# Nanobody edits against a cupin domain

A phenylalanine near the target's C-terminus sat against both CDR1 and CDR2 of the starting nanobody (VHH). The target was an (S)-ureidoglycine aminohydrolase cupin domain-containing protein, possibly just one domain of it. All structures and binding effects here were computed, and none was tested experimentally.

Target sequence: MVKFDKKKPTQEELTKLGVKEWGTWTKEVSEFPWEYDSKETFYVLEGEAEIASEGETISFGPGDLVTCYSGLKCTWNVKKPIKKHYRFGD

Starting nanobody: DVQLVESGGGSVQAGGSLRLSCAASGKTDSIIIMGWFRQAPGKEREGVAAGLRGGTKTYYADSVKGRFTVSLDNAENTVYLQMNSLKPEDTALYYCAAMEVRTFGRLKPEKYDYWGQGTQVTVSS

Folding the sequences together gives this model.
């Protein structure tokens, strides 16, 4: 079962998704637990972070489009102050 | 810093309705969940309802489910609580609160980072 994934989207994909209309979230260097009871899709504008779950880790930075699926229990580790556009739900 | 300002409290007879509003200002980009709590005299503060920013997910205490509706206006950084079919036991000081990092306990007050001053709701029988 896929828990999270990452890709480098095209500008056309970002436009179709409406990423610029999504909310914005920022976080300082920190480490914290997180549980997803709804899917999140986010596009990283600045910074660097990792998400770790059950021995699997993904790292992401500017230009990455990341999806975290409902049911994911993880730890976020913000390595550089991050800024992202984000949306919960389908 | 984040500032939260509630409005819309007041007095109403049992069976009536009120709509609470809470406007967030300051560094709101870190907020992921906004919610409502209440505290009656001599009781502990309890979670009422909460909503996830950037989505439609909502959470309710059993005692208010079906009567209260929480909603968020992300463009205005505002959370609302529509309270219908009010009962005398709903009388309390209602607080708006916000959480930066989503962890567990969406209705647990110890998980919330920012709090408003509260707005009084009084329901007479």
């Amino acid at each position: 079962m896929v828990k999270f994934d990452k890709k480098k989207p095209t500008q056309e994909e970002l436009t179709k998704l409406g990423v610029k209309e999504w909310g914005t979230w920022t976080k300082e260097v920190s480490e914290f637990p997180w549980e997803y009871d709804s899917k999140e899709t986010f596009y990283v504008l600045e910074g660097e972070a990792e998400i770790a779950s059950e021995g699997e880790t993904i790292s992401f930075g500017p230009g990455d489009l990341v999806t975290c699926y409902s049911g994911l229990k993880c730890t976020w580790n913000v390595k550089k102050p991050i800024k992202k556009h984000y949306r919960f739900g389908d | 810093d984040v500032q939260l300002v509630e409005s819309g409290g007041g007095s109403v007879q049992a069976g009536g309705s009120l709509r609470l509003s809470c406007a967030a200002s300051g560094k709101t980009d870190s907020i992921i969940i906004m919610g409502w709590f209440r505290q009656a005299p001599g009781k502990e503060r309890e979670g009422v309802a909460a909503g996830l920013r950037g989505g439609t997910k909502t959470y309710y205490a059993d005692s208010v489910k079906g009567r209260f509706t929480v909603s968020l206006d992300n463009a205005e950084n505002t959370v609302y609580l529509q309270m219908n079919s009010l009962k005398p036991e709903d009388t309390a000081l209602y607080y708006c609160a916000a959480m930066e990092v989503r962890t567990f306990g969406r209705l647990k007050p110890e998980k919330y980072d920012y709090w408003g001053q509260g707005t009084q709701v009084t329901v007479s029988s």

Numbering ran sequentially along each chain, without an antibody scheme. The phenylalanine was target F88, part of a site made mostly of strands. Binder CDR1 met target W25, T26, W34, Y86 and F88, while CDR2 met F88 and the loop residue D37. CDR3 lay along target W25, K27, F32 to E35, and D37.

Each mutant carried one edit to the nanobody and was compared with the reference, the best design up to that point.

## R53S

With R53S, predicted binding went down sharply. R53, in CDR2, had only grazed target Y86 and F88, yet the serine mutant could not be placed reliably on the target. Such light contacts did not explain the loss; the arginine may have supported the loop's shape.

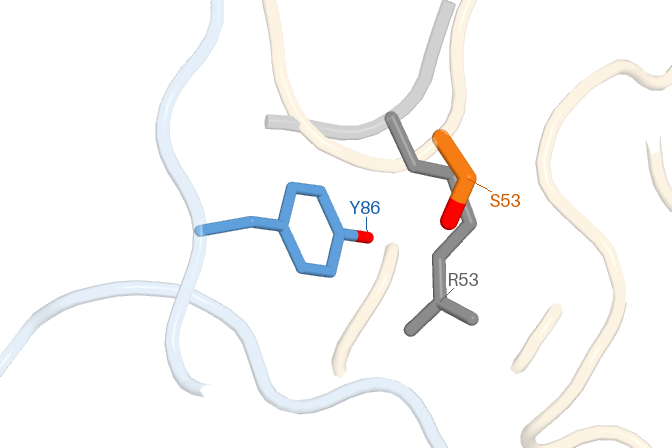
R53S near target Y86, with the old side chain gray, the new one orange and target residues blue. In every panel, a dashed line is a polar contact in that particular model; a bond that most other predictions lack is treated as absent in the text.

## G55S

The binding outlook for G55S was likely neutral. G55, in CDR2, had brushed target F88, and serine packed against it, but binder G54 lost its backbone hydrogen bond to that residue. The changes may have cancelled, and the starting design remained the reference.

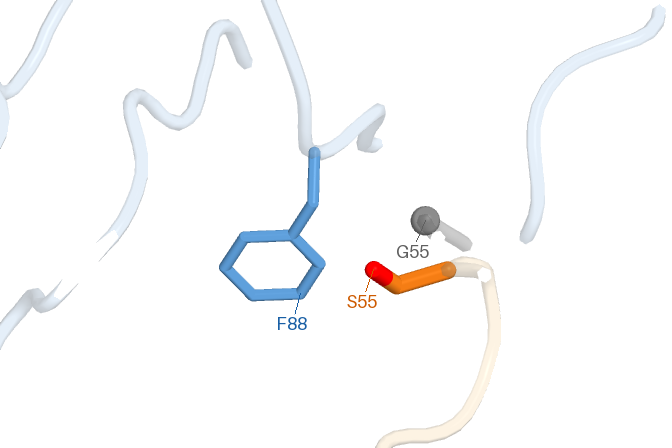
G55S beside target F88.

## E100Q

In this model, E100Q appeared to make the nanobody much better at binding. E100, in CDR3, had formed a salt bridge with target K27. Glutamine hydrogen-bonded to that lysine and packed against it, keeping the backbone hydrogen bond to target W25, although binder S30 lost its own bond to W25.

A neutral amide generally costs less to withdraw from water than a carboxylate, which may have outweighed the lost salt bridge. This mutant became the reference.

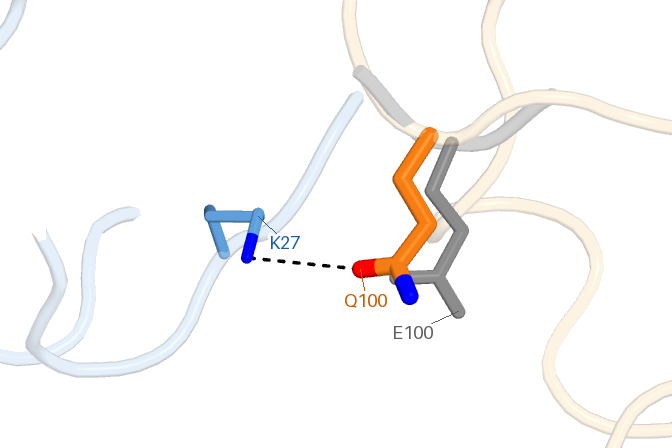
E100Q beside target K27.

## T103S

Computed binding fell steeply with T103S. In the reference, this CDR3 threonine lightly touched target P33 and E35; serine only skimmed W34. Binder R102 lost its backbone hydrogen bond with target E35 and its hydrogen bond to S38, and binder R106 lost a salt bridge with E35. Threonine's branched side chain may have held the loop in register with the target strand.

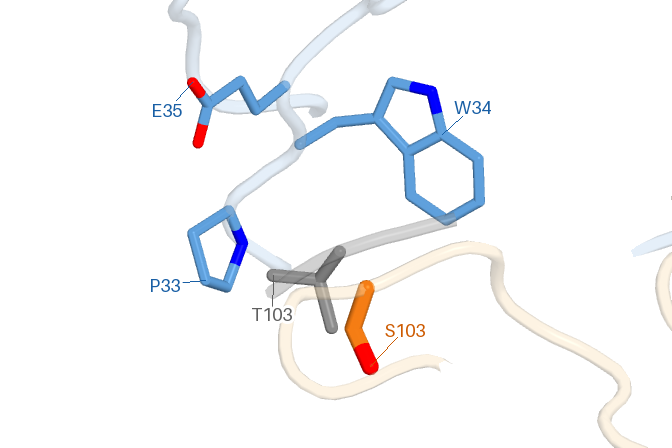
T103S with target P33, W34 and E35.

## L52G

The predicted outlook for L52G was strongly negative. L52, in CDR2, had packed against target F88, and with glycine no dependable binding arrangement emerged. Removing the side chain probably took away a hydrophobic contact and loosened the loop.

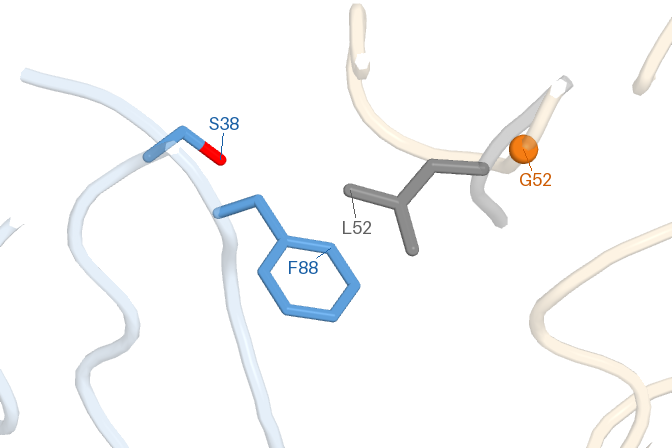
L52G with target S38 and F88.

## L52W

L52W appeared to leave the modelled nanobody far worse at binding. With tryptophan in place of the leucine against target F88, the position of the binder became uncertain. Aromatic rings can pack well together, but the indole may have been too bulky for this space.

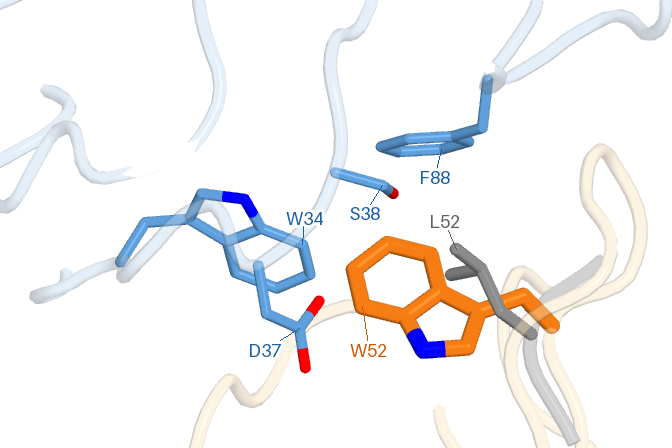
L52W with target W34, D37, S38 and F88.

## G54S

Predicted binding dropped a long way with G54S. G54, in CDR2, had made a backbone-to-backbone hydrogen bond with target F88. The serine mutant gave no trustworthy complex, leaving no new contacts to explain the drop.

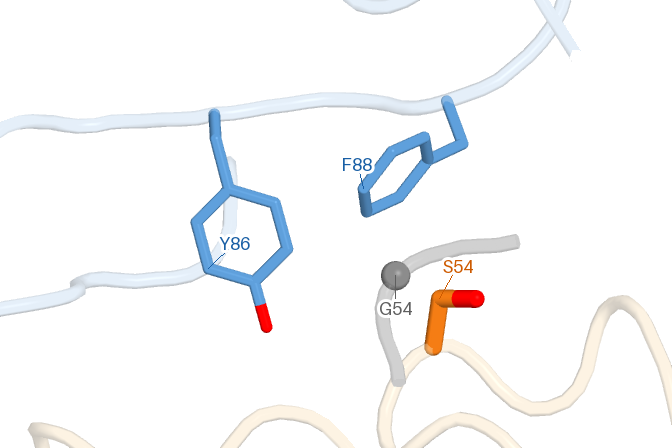
G54S with target Y86 and F88.

## L52Y

For L52Y, the computed outlook was very unfavorable. Tyrosine replaced the leucine that packed on target F88, and the model could not settle on a placement. As with tryptophan, a broad, rigid ring seemed a poor match for the space leucine occupied.

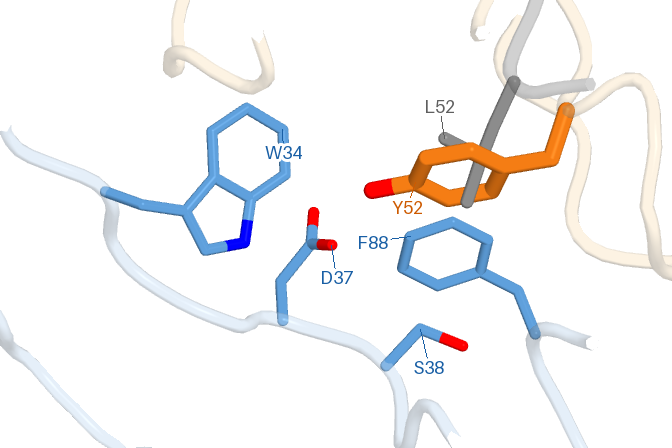
L52Y with target W34, D37, S38 and F88.

## G54Y

In the model, G54Y left binding about where it had been. Tyrosine kept glycine's backbone hydrogen bond with target F88 and added packing on target W22, G23 and Y86. Binder D29 gained packing on target T24. Binder Q100 traded its hydrogen bond to target K27 for one to the T26 backbone, and binder R102 lost its backbone bond with target E35.

Gains and losses may have balanced, and the reference was unchanged. Since tyrosine was tolerated, neither lack of room nor a strict need for glycine explained the serine result.

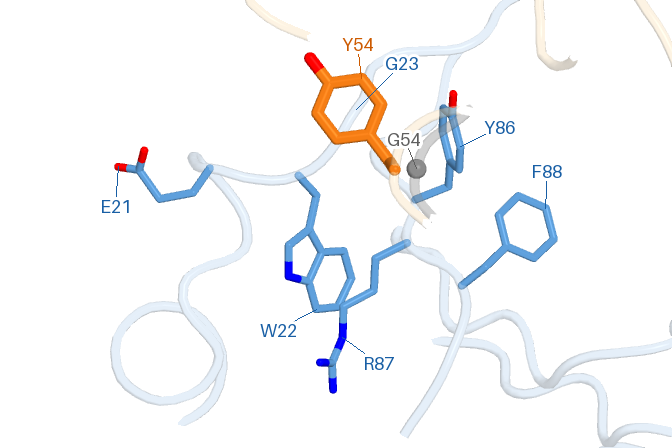
G54Y with target E21, W22, G23, Y86, R87 and F88.

## L52R

L52R sent predicted binding far down. Leucine's packing on target F88 gave way to a complex too uncertain to interpret. Although the acidic target D37 lay nearby, a long, charged side chain was apparently no substitute for a compact hydrophobic one.

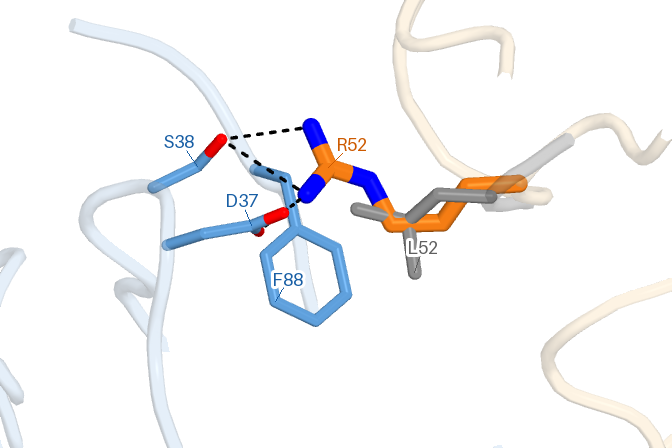
L52R with target D37, S38 and F88.

## Y59R

The outlook for Y59R was a large predicted loss. Y59, in CDR2, had both hydrogen-bonded to target D37 and packed against it; arginine made a salt bridge instead. Binder K27 gained a salt bridge with target E28, but binder R106 lost its salt bridge and hydrogen bond with target E35. Another positive charge near D37 may have displaced R106, while also costing the ring's packing.

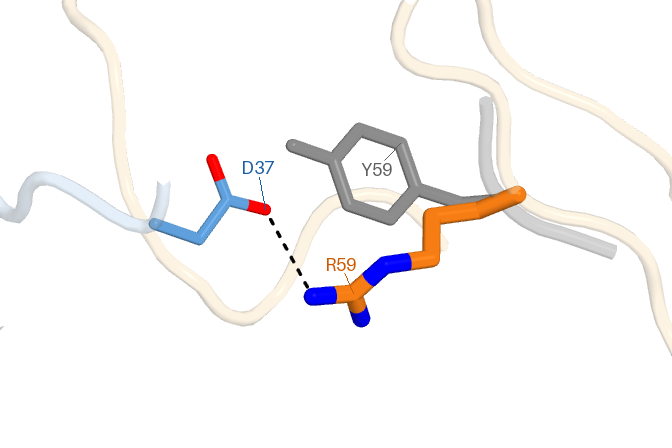
Y59R beside target D37.

## F104L

In this model, F104L appeared to weaken binding. F104, in CDR3, had made only glancing contact with target E35 in the reference. Leucine packed against E35, but binder Q100 lost its hydrogen bond to target K27. Closer local packing did not help, perhaps because the loop shifted without the aromatic ring.

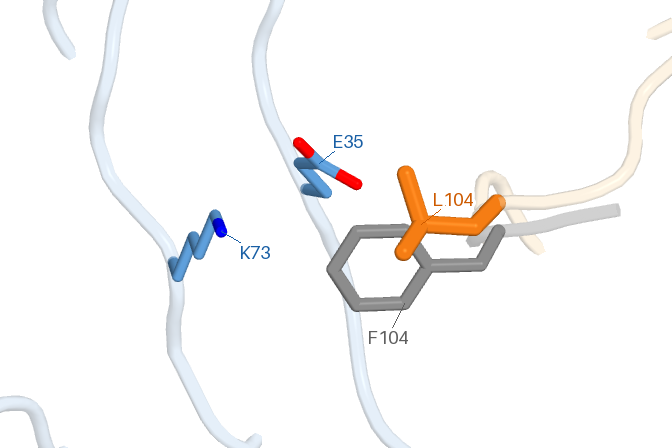
F104L with target E35 and K73.

## D29Y

Computed binding went down heavily with D29Y. D29, in CDR1, had packed on target T26 and hydrogen-bonded to it through both side chain and backbone. Tyrosine kept the backbone-to-backbone bond but lost the rest, packing on target T24 instead. The short carboxylate seemed suited to threonine's hydroxyl in a way that the long ring was not.

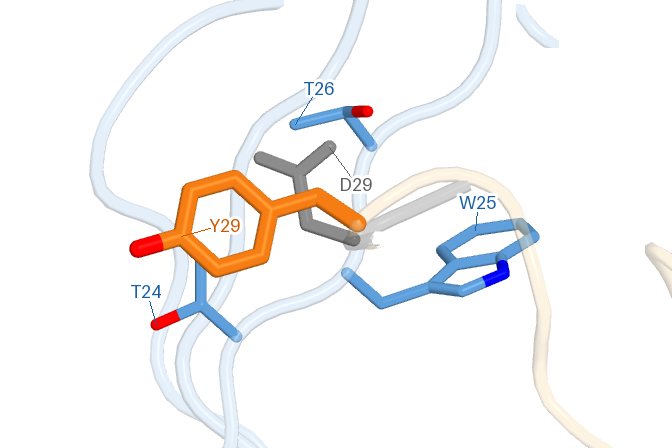
D29Y with target T24, W25 and T26.

## R53P

The modelled outlook for R53P was markedly negative. Arginine's faint contacts with target Y86 and F88 were again followed by no reliable placement. Proline restricts the backbone, but serine had fared similarly, suggesting that the loss of arginine itself mattered.

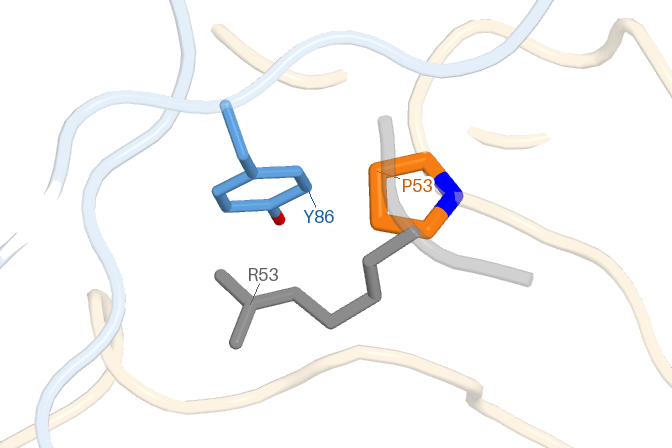
R53P near target Y86.

## V101I

V101I appeared to leave the nanobody worse at binding in the model. At this CDR3 position, valine and isoleucine both packed on target F32 and W34. Binder K27 gained a hydrogen bond to target T26, while binder Q100 lost its bond to target K27. The extra carbon reached no new partner and may have nudged the loop away from the aromatic patch.

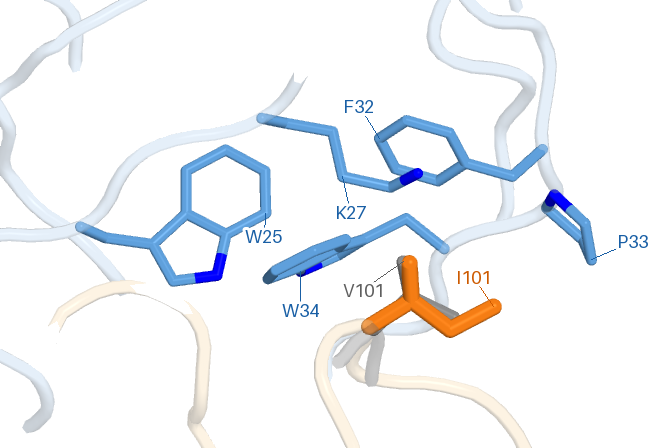
V101I with target W25, K27, F32, P33 and W34.

## L52I

Predicted binding declined sharply with L52I. Isoleucine still packed on target F88, as leucine had, so the contacts did not explain the result. The two are isomers, which suggested that branching next to the backbone fitted poorly here.

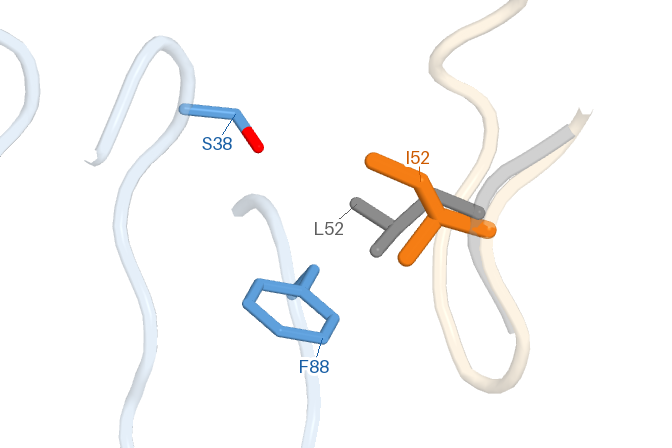
L52I with target S38 and F88.

## R102Y

The binding outlook for R102Y was likely positive. R102, in CDR3, had packed on target W34 and F88, paired its backbone with E35, formed a salt bridge with D37 and hydrogen-bonded to S38. Tyrosine kept the packing and backbone bond, added packing on target Y36, and hydrogen-bonded to D37. The S38 bond disappeared, as did the salt bridge between binder R106 and target E35.

An uncharged side chain may have sat more easily among the target's aromatic rings, especially with binder K57 and R106 already near D37. The mutant, carrying E100Q and R102Y, became the reference.

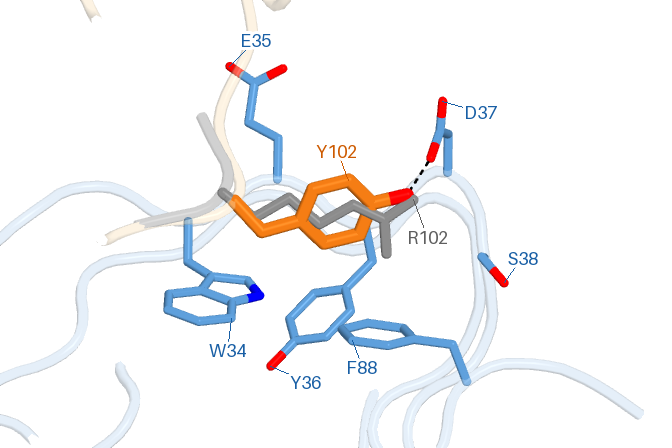
R102Y with target W34, E35, Y36, D37, S38 and F88.

## Y102N

In this model, Y102N appeared to improve binding. Asparagine kept the packing on target W34 and the backbone bond with E35, but gave up tyrosine's contacts with Y36, D37 and F88.

The contacts alone did not account for the gain. Both replacements for arginine were neutral, so shedding the charge may have helped, with the smaller side chain perhaps easing backbone pairing. Y102N was carried into the reference alongside E100Q.

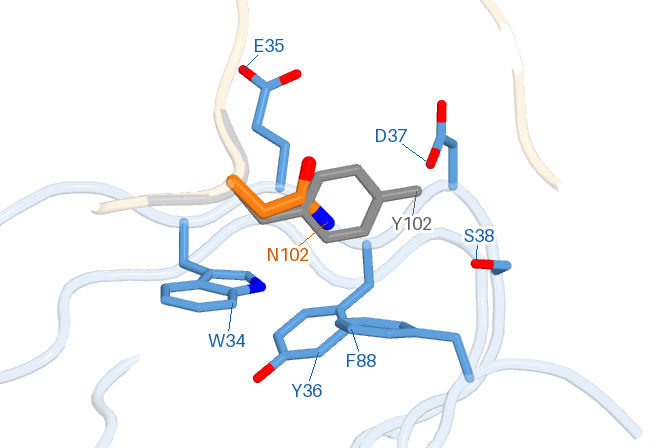
Y102N with target W34, E35, Y36, D37, S38 and F88.

## L52S

With L52S, predicted binding went down substantially. Serine hydrogen-bonded to target D37 in place of leucine's packing on F88. Binder D29 lost its hydrogen bonds with target T26 and contacted G23, T24 and Y86 instead. That shift in CDR1 suggested that leucine had helped to seat the whole nanobody.

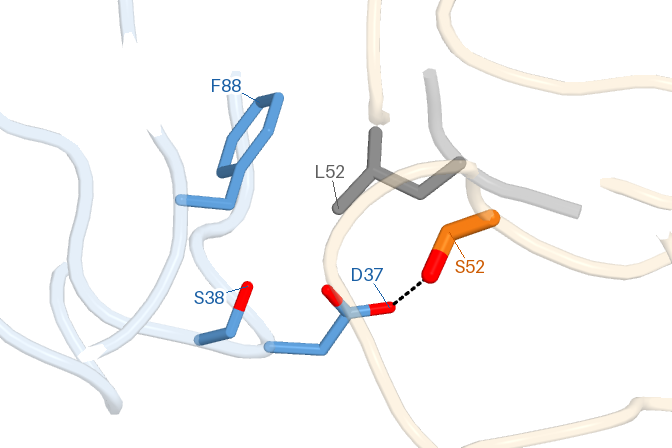
L52S with target D37, S38 and F88.

## The resulting design

The best design overall carried E100Q and R102N, the latter reached by way of tyrosine. Its predicted binding was far better than the start's, and its interface was modelled with confidence. Binder Q100 still packed on target K27, though without the earlier hydrogen bond to it.

Final nanobody: DVQLVESGGGSVQAGGSLRLSCAASGKTDSIIIMGWFRQAPGKEREGVAAGLRGGTKTYYADSVKGRFTVSLDNAENTVYLQMNSLKPEDTALYYCAAMQVNTFGRLKPEKYDYWGQGTQVTVSS

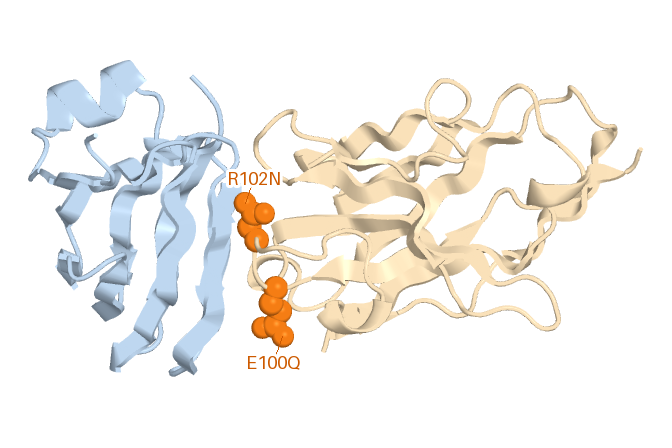
The final complex, with the target pale blue, the binder pale orange and side chains that differ from the start as orange spheres.

## What the target wanted from a binder

The predictions favored backbone hydrogen bonds along the target's strands: binder D29 to T26, G54 to F88, Q100 to W25 and N102 to E35. They also favored closely fitted hydrophobic side chains on its aromatic residues, with binder L52 on F88 and V101 on F32 and W34. Binder I32, never edited, packed on target W25, W34, Y86 and F88.

Neutral amides were preferred at binder positions 100 and 102, even at the cost of salt bridges. Aspartate suited position 29, against target T26, and tyrosine suited position 59, which met target D37 together with the unedited K57 and R106. Binder R53, T103 and F104 were worth keeping despite their modest contacts. Tyrosine at 54 and serine at 55 were tolerated without predicted gain.

The predictions argued against arginine at 59, serine at 54, extra bulk at 29 or 101, and above all every tested replacement of L52, whether smaller, larger, charged or merely branched differently.